# Sixteen Mutation Trials on a Nanobody Interface

The target is the dinitrogenase iron-molybdenum cofactor biosynthesis domain-containing protein from Bacteroidota.

Target sequence: MTKVAIPIEKDCLSTHFGLCSHYVVFTIEKSKVVEKVKVKPDFTAIEEFPQWLIGMGVTDVVTYKINPVLIPEFIKSKINVFVGTNQIAPDLLVADYINGKLKSNEEILNS

Starting nanobody, the first template: QVQLQESGGGLVQAGGSLRLSCAASGNFYSNYNRGWYRQAPGKEREFVAAISGLGYSAYADSVKGRFTISRDNAKNTVYLQMNSLKPEDTAVYYCASFRASYWGQGTQVTVSS

The two are predicted to dock like this:
């Protein structure tokens, strides 16, 4: 089972993971979206994100920017991270994910 | 269909080095985390190291400073360089891909004193 979390601002991918109005979590089975839920954390500390995502069963994060201190923690938690993706509606991002067309641009982490 | 094939295991003296390889074949997606787990007889499988599609890595505390994970995307291959090996590193080492929960068959590493 695959669960993809996407930070959202103004109905599109937020610029920063952790600085957004909410998250959308898509559940994917056999290349189909079977659930889409809107969630919002009840904490502010960046260190809480790995356990929050684990608790929801999240397997993937799609974002534009992210504090790179989170990336090793996500790796340890078996969470894949995609960065520098197009800042479009989450349904379009998850379609690209499902079709194997979602590409990270890791250079965004150096700017 | 993704298949993972480990290689590079063997018998080595304590203090020695080995380099494990994990080649992916089939419909591979390089953006997923790939990693190594190990299982000694009578013990549970434990995390060793993993590398993300972004090139970031993470290690178990027991191997930090001795093991290095790396990748070659052109070859769809992930490497584990194991230095300063100890008898307690003796285990079957499994390569894993985190999407679709694919595992290799395992490669034996035996560290003798």
């Amino acid at each position: 089972m695959t669960k993809v979390a996407i930070p959202i601002e103004k109905d599109c991918l937020s610029t920063h993971f952790g600085l957004c109005s909410h998250y959308v979590v898509f559940t994917i089975e056999k290349s189909k979206v079977v659930e889409k839920v809107k969630v919002k954390p009840d904490f502010t500390a960046i260190e809480e994100f790995p356990q929050w995502l684990i608790g929801m069963g999240v397997t993937d994060v799609v974002t534009y920017k992210i504090n790179p201190v989170l990336i090793p923690e996500f790796i340890k938690s078996k969470i894949n991270v995609f960065v520098g993706t197009n800042q479009i509606a989450p349904d379009l991002l998850v379609a690209d994910y499902i079709n194997g067309k979602l590409k990270s641009n890791e250079e965004i982490l150096n700017s | 269909q993704v298949q993972l094939q480990e290689s590079g295991g063997g018998l080595v003296q304590a203090g020695g080095s080995l380099r494990l390889s994990c080649a992916a074949s089939g419909n591979f997606y390089s953006n997923y985390n790939r990693g190594w787990y190990r299982q000694a007889p009578g013990k549970e499988r434990e995390f060793v190291a993993a590398i993300s599609g972004l090139g970031y890595s993470a290690y178990a505390d027991s191997v930090k400073g001795r093991f290095t994970i790396s990748r070659d995307n052109a070859k769809n291959t992930v490497y584990l360089q194991m230095n300063s090996l100890k008898p307690e590193d003796t285990a079957v080492y499994y390569c894993a891909s985190f999407r679709a929960s694919y595992w290799g068959q395992g490669t034996q590493v035996t560290v003798s004193s």

Every structure and every change in binding described below is computed, not measured in the laboratory.

1. Trial 1 makes two mutations in CDR2, L54V and S57A. In the template, the binder's L54 packs against V81 and V83 of the target, while S57 makes only slight contact with the target's P72 and I75. Predicted binding by the L54V, S57A variant surpasses that of the template, so both mutations are carried forward. V54 keeps its contact with V83, gives up V81, and now also meets I71, E106 and L109; A57 touches the same two residues as lightly as before. Elsewhere, the binder's R71 forms a salt bridge with the target's E106, and Y32 exchanges its packing on F82 for a hydrogen bond to the target's Y97. The smaller aliphatic side chain at 54 probably suits this largely greasy pocket, though the two mutations cannot be credited separately.

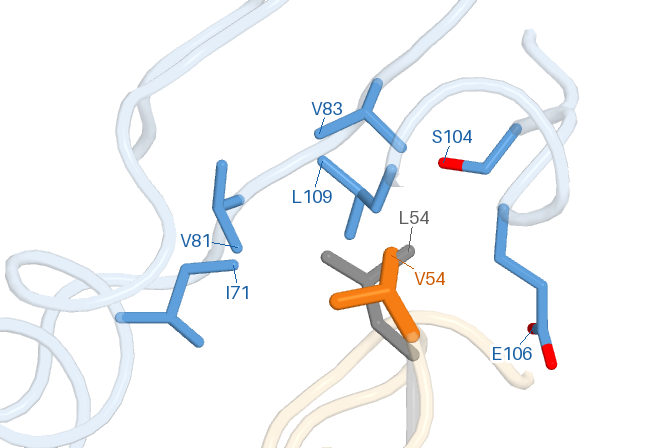
L54V in CDR2, with the old side chain in gray, the new one in orange and the target's residues, among them I71, V83, E106 and L109, in blue. Each close-up shows one of several predicted models, with close polar atoms joined by dashes; the text goes by what most predictions agree on, which may be fewer bonds.

2. Trial 2 combines Y32M in CDR1 with A50D, S52W and G53P in CDR2. Before the change, Y32 packs on the target's N80 and hydrogen-bonds to its Y97, S52 packs on I75, and A50 and G53 lightly touch I75 and E106 respectively. The modeling suggests that this set of mutations loosens binding to the target severely compared with the template, which therefore stands. The variant yields no reliable placement on the target, so there are no new contacts to interpret. One likely contributor is A50D, which brings a negative charge to a spot facing the hydrophobic I75, but four simultaneous mutations leave the blame unassigned.

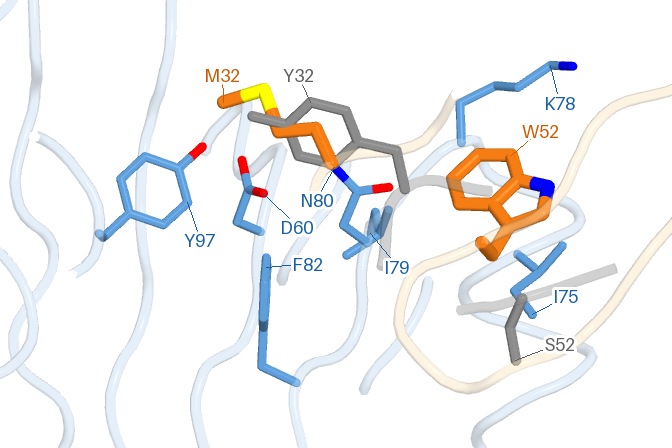
Y32M and S52W, shown with target residues including I75, N80, F82 and Y97.

3. Trial 3 pairs F28I in CDR1 with F98Y in CDR3. In the template, F28 has no lasting contact with the target, and F98 only grazes K78. Predicted binding stays level with the template, and neither mutation is kept. I28 still finds no steady partner, and Y98 makes a slight contact with N80 in place of K78. The salt bridge between the binder's R71 and the target's E106 disappears, yet predicted binding hardly moves. The contacts do not show what, if anything, offsets that loss.

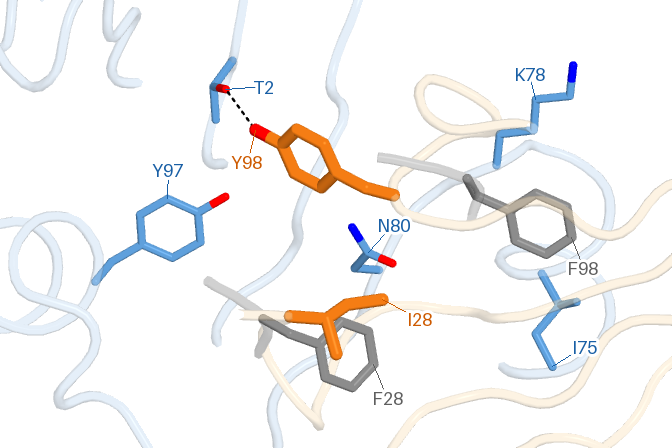
F98Y and F28I, with target residues including I75, K78, N80 and Y97.

4. Trial 4 brings together N33T in CDR1, G53A and Y56I in CDR2, and F98Y in CDR3. The old N33 is well connected: its side chain hydrogen-bonds to the backbone of the target's I79, its backbone bonds to N80, and it makes a further hydrogen bond to N80 and packs on it. Y56 lies on P68, I71 and L109, while G53 and F98 lightly touch E106 and K78. There is reason to expect that the four mutations together make binding to the target stronger, and all of them enter the template. T33 keeps both hydrogen bonds to N80 and now packs on I75. I56 packs on I71 and P72, and A53 has no steady contact. Y98 gains the most: it packs on I75, K78, I79 and N80, and its side chain hydrogen-bonds to the backbone of I75. Around them, Y32 regains F82 but loses its bond to Y97, F47 meets K76, and A50 replaces S52 as a packing partner of I75. A tyrosine can offer both an aromatic face and a polar hydroxyl, which plausibly suits this mixed surface, but the gain belongs to the group.

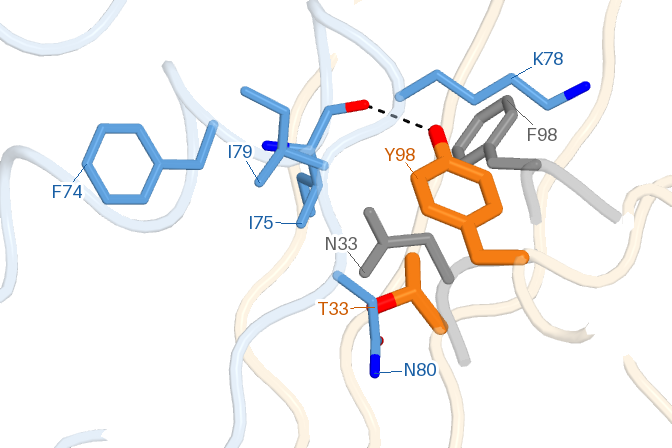
N33T and F98Y, with target residues I75, K78, I79 and N80 among those drawn.

5. Trial 5 tests S101D in CDR3. The template's S101 makes only a slight contact with the target's K78. The calculations indicate that S101D is neutral toward complex formation with the target, and the template stays as it was. D101 does form a salt bridge with K78, as its opposite charge would allow. The attraction is probably offset by the cost of stripping water from two charged groups, a common reason why a new salt bridge adds little.

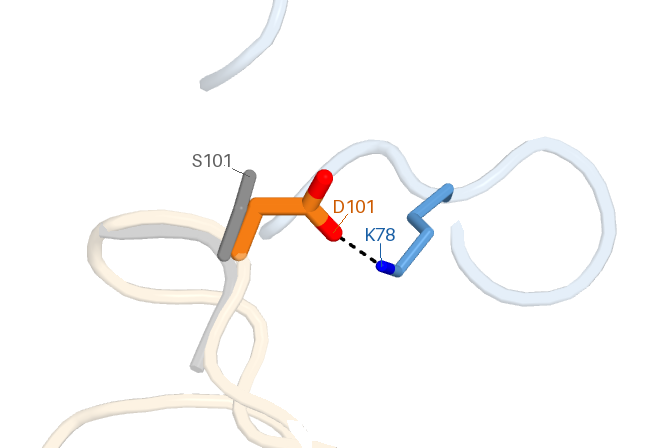
S101D beside the target's K78.

6. Trial 6 tests A100G, also in CDR3. A100 has no steady contact with the target. Applied to this binder, A100G is predicted to yield a tighter binder than the template, and it is carried forward. G100 makes no steady contact either, so the contacts do not explain the gain. Glycine is the most flexible residue, and the loop may settle more easily with it in place, but that is only an inference.

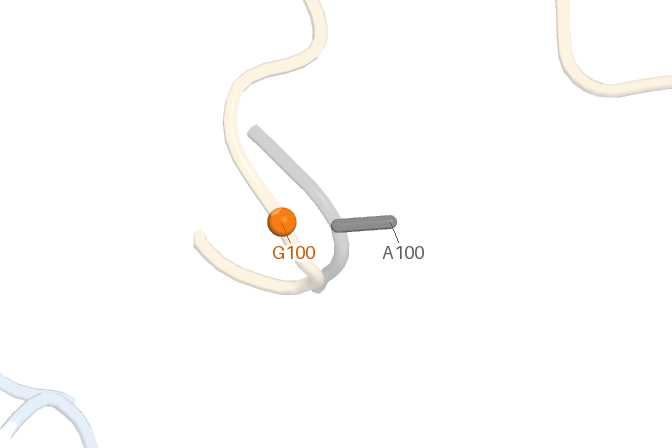
A100G in CDR3, where no target residue lies close enough to be drawn.

7. Trial 7 tests Y29H in CDR1. By this stage Y29 has no lasting contact with the target. Predicted binding by the Y29H variant surpasses that of the template, and H29 is kept. The new histidine does not touch the target steadily either. The changes lie elsewhere: F47, a framework residue, now packs on the target's I75, while A50 loses that same partner and F28 loses its packing on the target's G100. These exchanges roughly balance, and they leave the improvement unexplained.

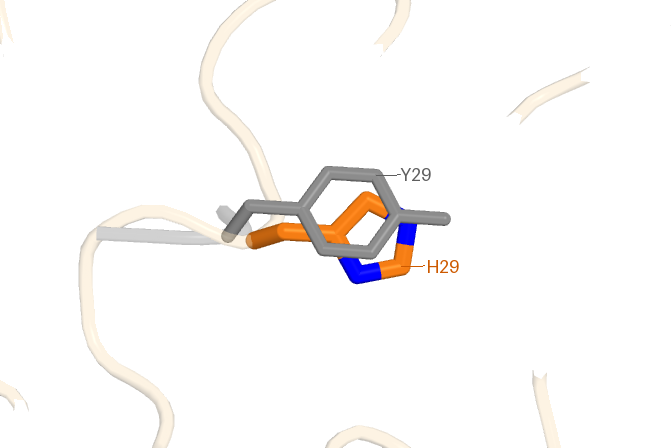
Y29H in CDR1, where no target residue lies close enough to be drawn.

8. Trial 8 combines Y59F in CDR2 with Y98A in CDR3. Y59 touches the target's K76 only slightly, whereas Y98 packs on I75, K78, I79 and N80 and hydrogen-bonds through its side chain to the backbone of I75. Modeling suggests that the pair loosens binding to the target drastically compared with the template, which is retained. No trustworthy arrangement of the complex emerges. Alanine has neither the ring nor the hydroxyl of tyrosine, so the loss of Y98's contacts is the likelier cause, although Y59F was not tested alone.

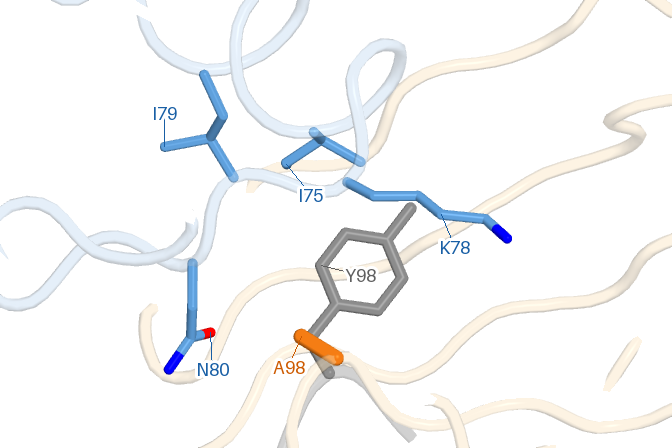
Y98A, with the target's I75, K78, I79 and N80.

9. Trial 9 tests S52A in CDR2. S52 makes a slight contact with the target's I75. With S52A, binding is expected to stay level with the template, and the mutation is not adopted. A52 packs more fully on I75, and Y37 in the framework now reaches K78. Alanine is less polar than serine and so fits comfortably beside isoleucine, but the side chain is small and the extra contact is probably worth little.

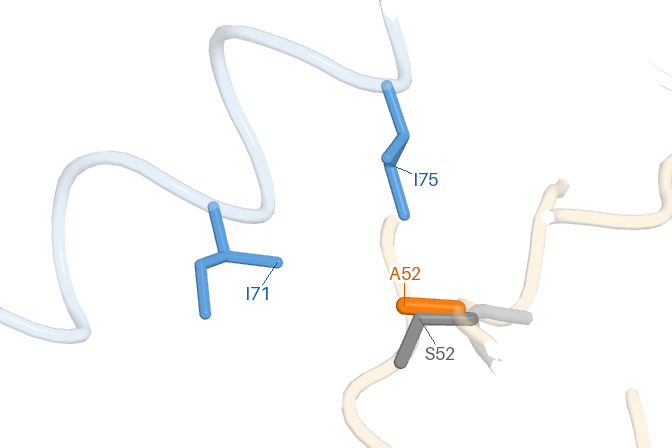
S52A, with the target's I71 and I75.

10. Trial 10 makes four mutations: H29N and T33N in CDR1, and R99G and S101D in CDR3. Of the residues replaced, only T33 has steady contacts, packing on the target's I75 and making two hydrogen bonds to N80, one of them through its backbone. There is reason to expect that this combination makes binding to the target much weaker, and the template is unchanged. N33 bonds through its side chain to the backbone of I79, keeps the backbone bond to N80 and packs on N80, but it no longer packs on I75. N31 gains a side-chain bond to the backbone of S104, and Y37 packs on K78. Against these gains, Y98 loses its packing on I75, I79 and N80. That loss may account for much of the drop, though which mutation provokes it cannot be told.

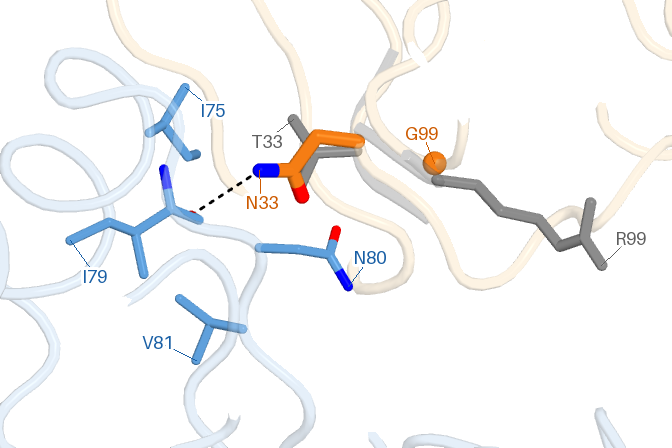
T33N and R99G, with target residues I75, I79, N80 and V81.

11. Trial 11 tests S97K in CDR3. S97 lightly touches the target's K78. The calculations indicate that S97K strongly disfavors complex formation with the target, and the mutation is dropped. The model finds no dependable pose, so no new contacts can be described. The likely reason is charge: a lysine here places a positive group near the positive K78, and the two should repel.

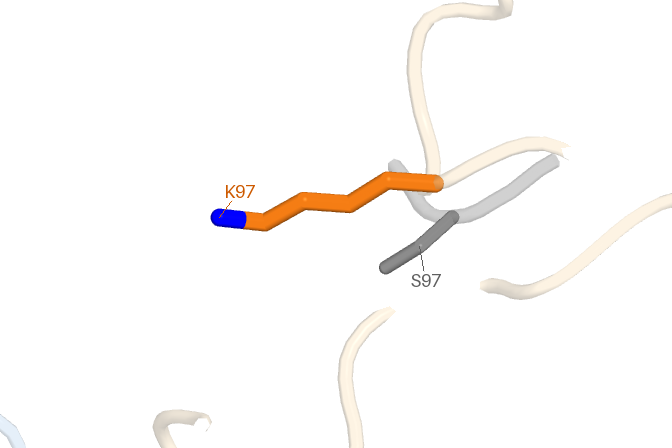
S97K in CDR3, where no target residue lies close enough to be drawn.

12. Trial 12 tests Y98W in CDR3. Y98 again starts with its packing on I75, K78, I79 and N80 and its side-chain hydrogen bond to the backbone of I75. Applied to this binder, Y98W is predicted to yield a far looser binder than the template, which remains in place. W98 keeps the hydrogen bond and the packing on K78, I79 and N80, but not the packing on I75. Nearby, F47 loses I75 and W103 loses K78, while Y37 gains K78. Tryptophan is larger than tyrosine, and its bulk may disturb these neighbors, yet the modest change in contacts seems small beside so large a predicted loss.

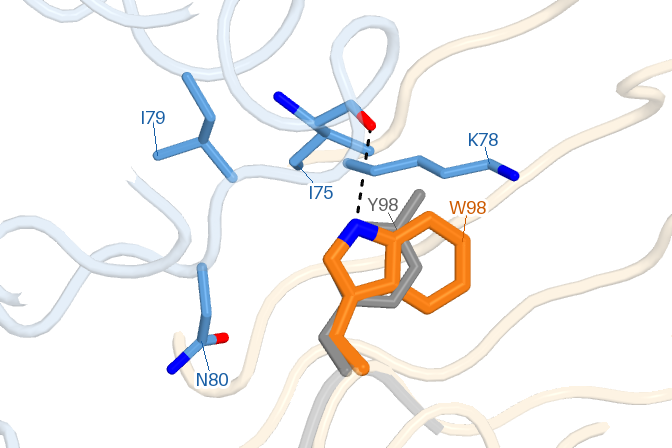
Y98W, with the target's I75, K78, I79 and N80.

13. Trial 13 tests S97Y in CDR3, the position where S97 lightly touches the target's K78. Predicted binding by the S97Y variant trails that of the template, and the mutation is not kept. The binder's new Y97 touches K78 as slightly as the serine did. Elsewhere, A50 gains packing on I75, F47 loses it, and N31 loses a side-chain hydrogen bond to the backbone of L102. A large aromatic ring that gains no more contact than a serine is probably a poor use of the space.

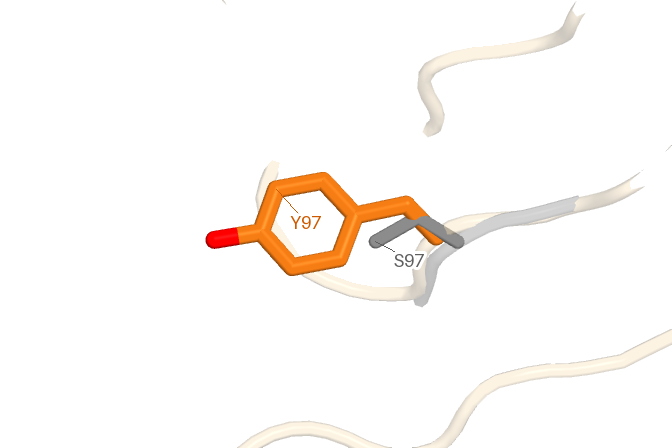
S97Y in CDR3, where no target residue lies close enough to be drawn.

14. Trial 14 pairs V54M in CDR2 with G100P in CDR3. V54 packs on the target's V83, E106 and L109, and the binder's G100 makes a slight contact with K78. Modeling suggests that the pair loosens binding to the target severely compared with the template, which stands. No reliable pose is found. Proline is far more rigid than glycine and may prevent the loop from taking its shape, while methionine is longer than valine and may not fit the pocket; the trial cannot separate the two.

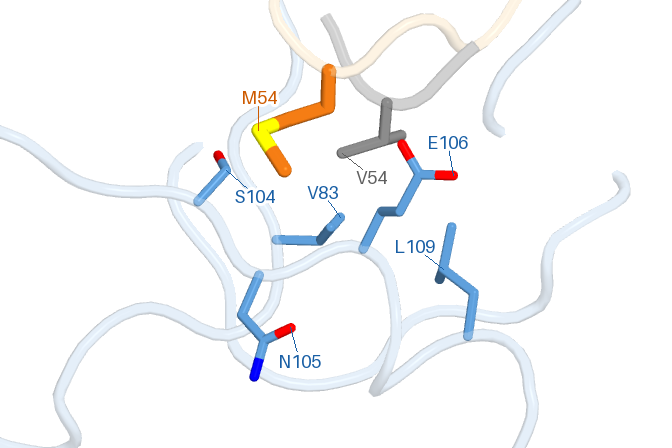
V54M, with target residues including V83, E106 and L109.

15. Trial 15 pairs A50L in CDR2 with Y98N in CDR3. A50 lightly touches the target's I75, and Y98 has its usual packing on I75, K78, I79 and N80, along with the side-chain bond to the backbone of I75. With both mutations made, binding is expected to fall far below that of the template, and neither is carried forward. The complex again has no dependable pose. Asparagine is polar but lacks an aromatic ring, which may be the main loss, although the bulkier leucine at 50 could contribute.

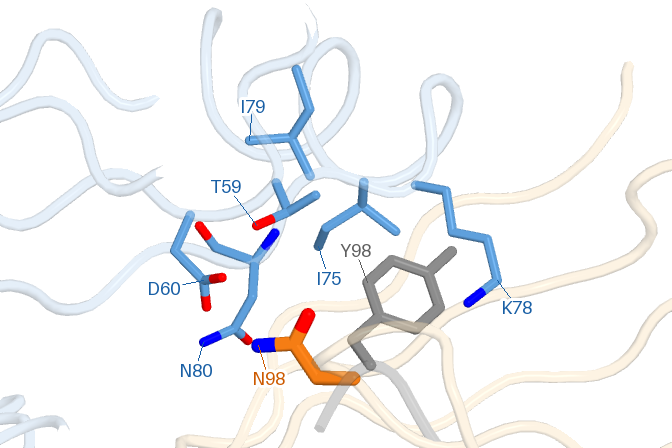
Y98N, laid onto the earlier design's pose, with target residues including I75, K78, I79 and N80.

16. Trial 16 tests F28I in CDR1, this time alone. F28 has no steady contact with the target in the template. There is reason to expect that F28I makes binding to the target stronger, and it joins the template. I28 packs on the target's G100, and A50 packs on I75, while F47 loses I75 and N31 loses its side-chain bond to the backbone of L102. A compact aliphatic side chain may sit more easily against a glycine than a large ring does. The same mutation made no difference alongside F98Y in trial 3, so its value seems to depend on the surrounding design.

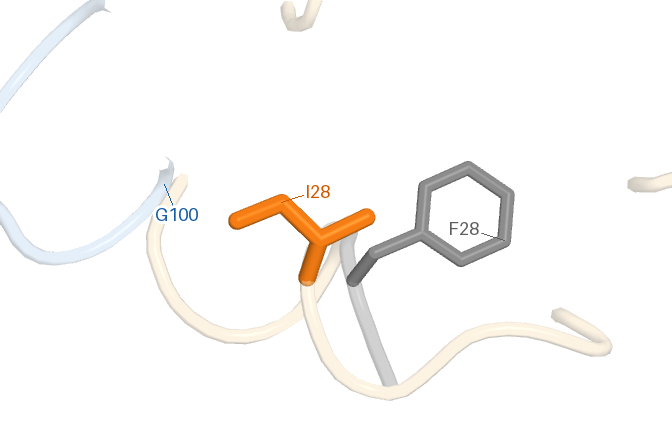
F28I beside the target's G100.

The best design is therefore the one from trial 16. It differs from the starting nanobody by F28I, Y29H, N33T, G53A, L54V, Y56I, S57A, F98Y and A100G, and its predicted binding is far better than that of the start.

Final sequence: QVQLQESGGGLVQAGGSLRLSCAASGNIHSNYTRGWYRQAPGKEREFVAAISAVGIAAYADSVKGRFTISRDNAKNTVYLQMNSLKPEDTAVYYCASYRGSYWGQGTQVTVSS

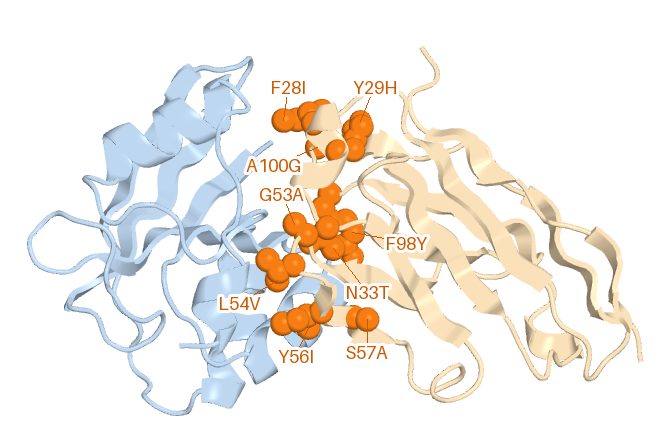
The whole final complex, with the target in pale blue, the binder in pale orange and the side chains that differ from the start as orange spheres.

What does this target want from a binder? The predictions favor, above all, a tyrosine at position 98, where an aromatic ring and a hydroxyl meet I75, K78, I79 and N80. Tryptophan alone is predicted to be far worse there, and alanine and asparagine fail in company with other mutations. Yet tyrosine showed no benefit when first introduced in trial 3, so it seems to need the right surroundings.

CDR2 faces a greasy patch formed by I71, P72, I75 and L109. The predictions favor compact aliphatic side chains here, valine at 54 and isoleucine at 56, though both arrived with other mutations. Positions 50 and 52 also face I75. Alanine serves at 50, serine and alanine are equivalent at 52, and the trials that placed a charge or a larger side chain at these positions all did badly, always in combination. At position 33, threonine joins N80 through hydrogen bonds and I75 through packing; the return to asparagine came in a losing group, so the preference is suggestive only.

Near K78, position 97 should stay small and uncharged: lysine is predicted to be far worse and tyrosine worse. An acid at 101 can pair with K78, but alone it brings no predicted gain. Finally, positions with little or no contact still matter. Histidine at 29 and glycine at 100 each help alone in the predictions, for reasons the contacts do not reveal, and proline at 100 is best avoided, with the caution that it was tried only alongside V54M.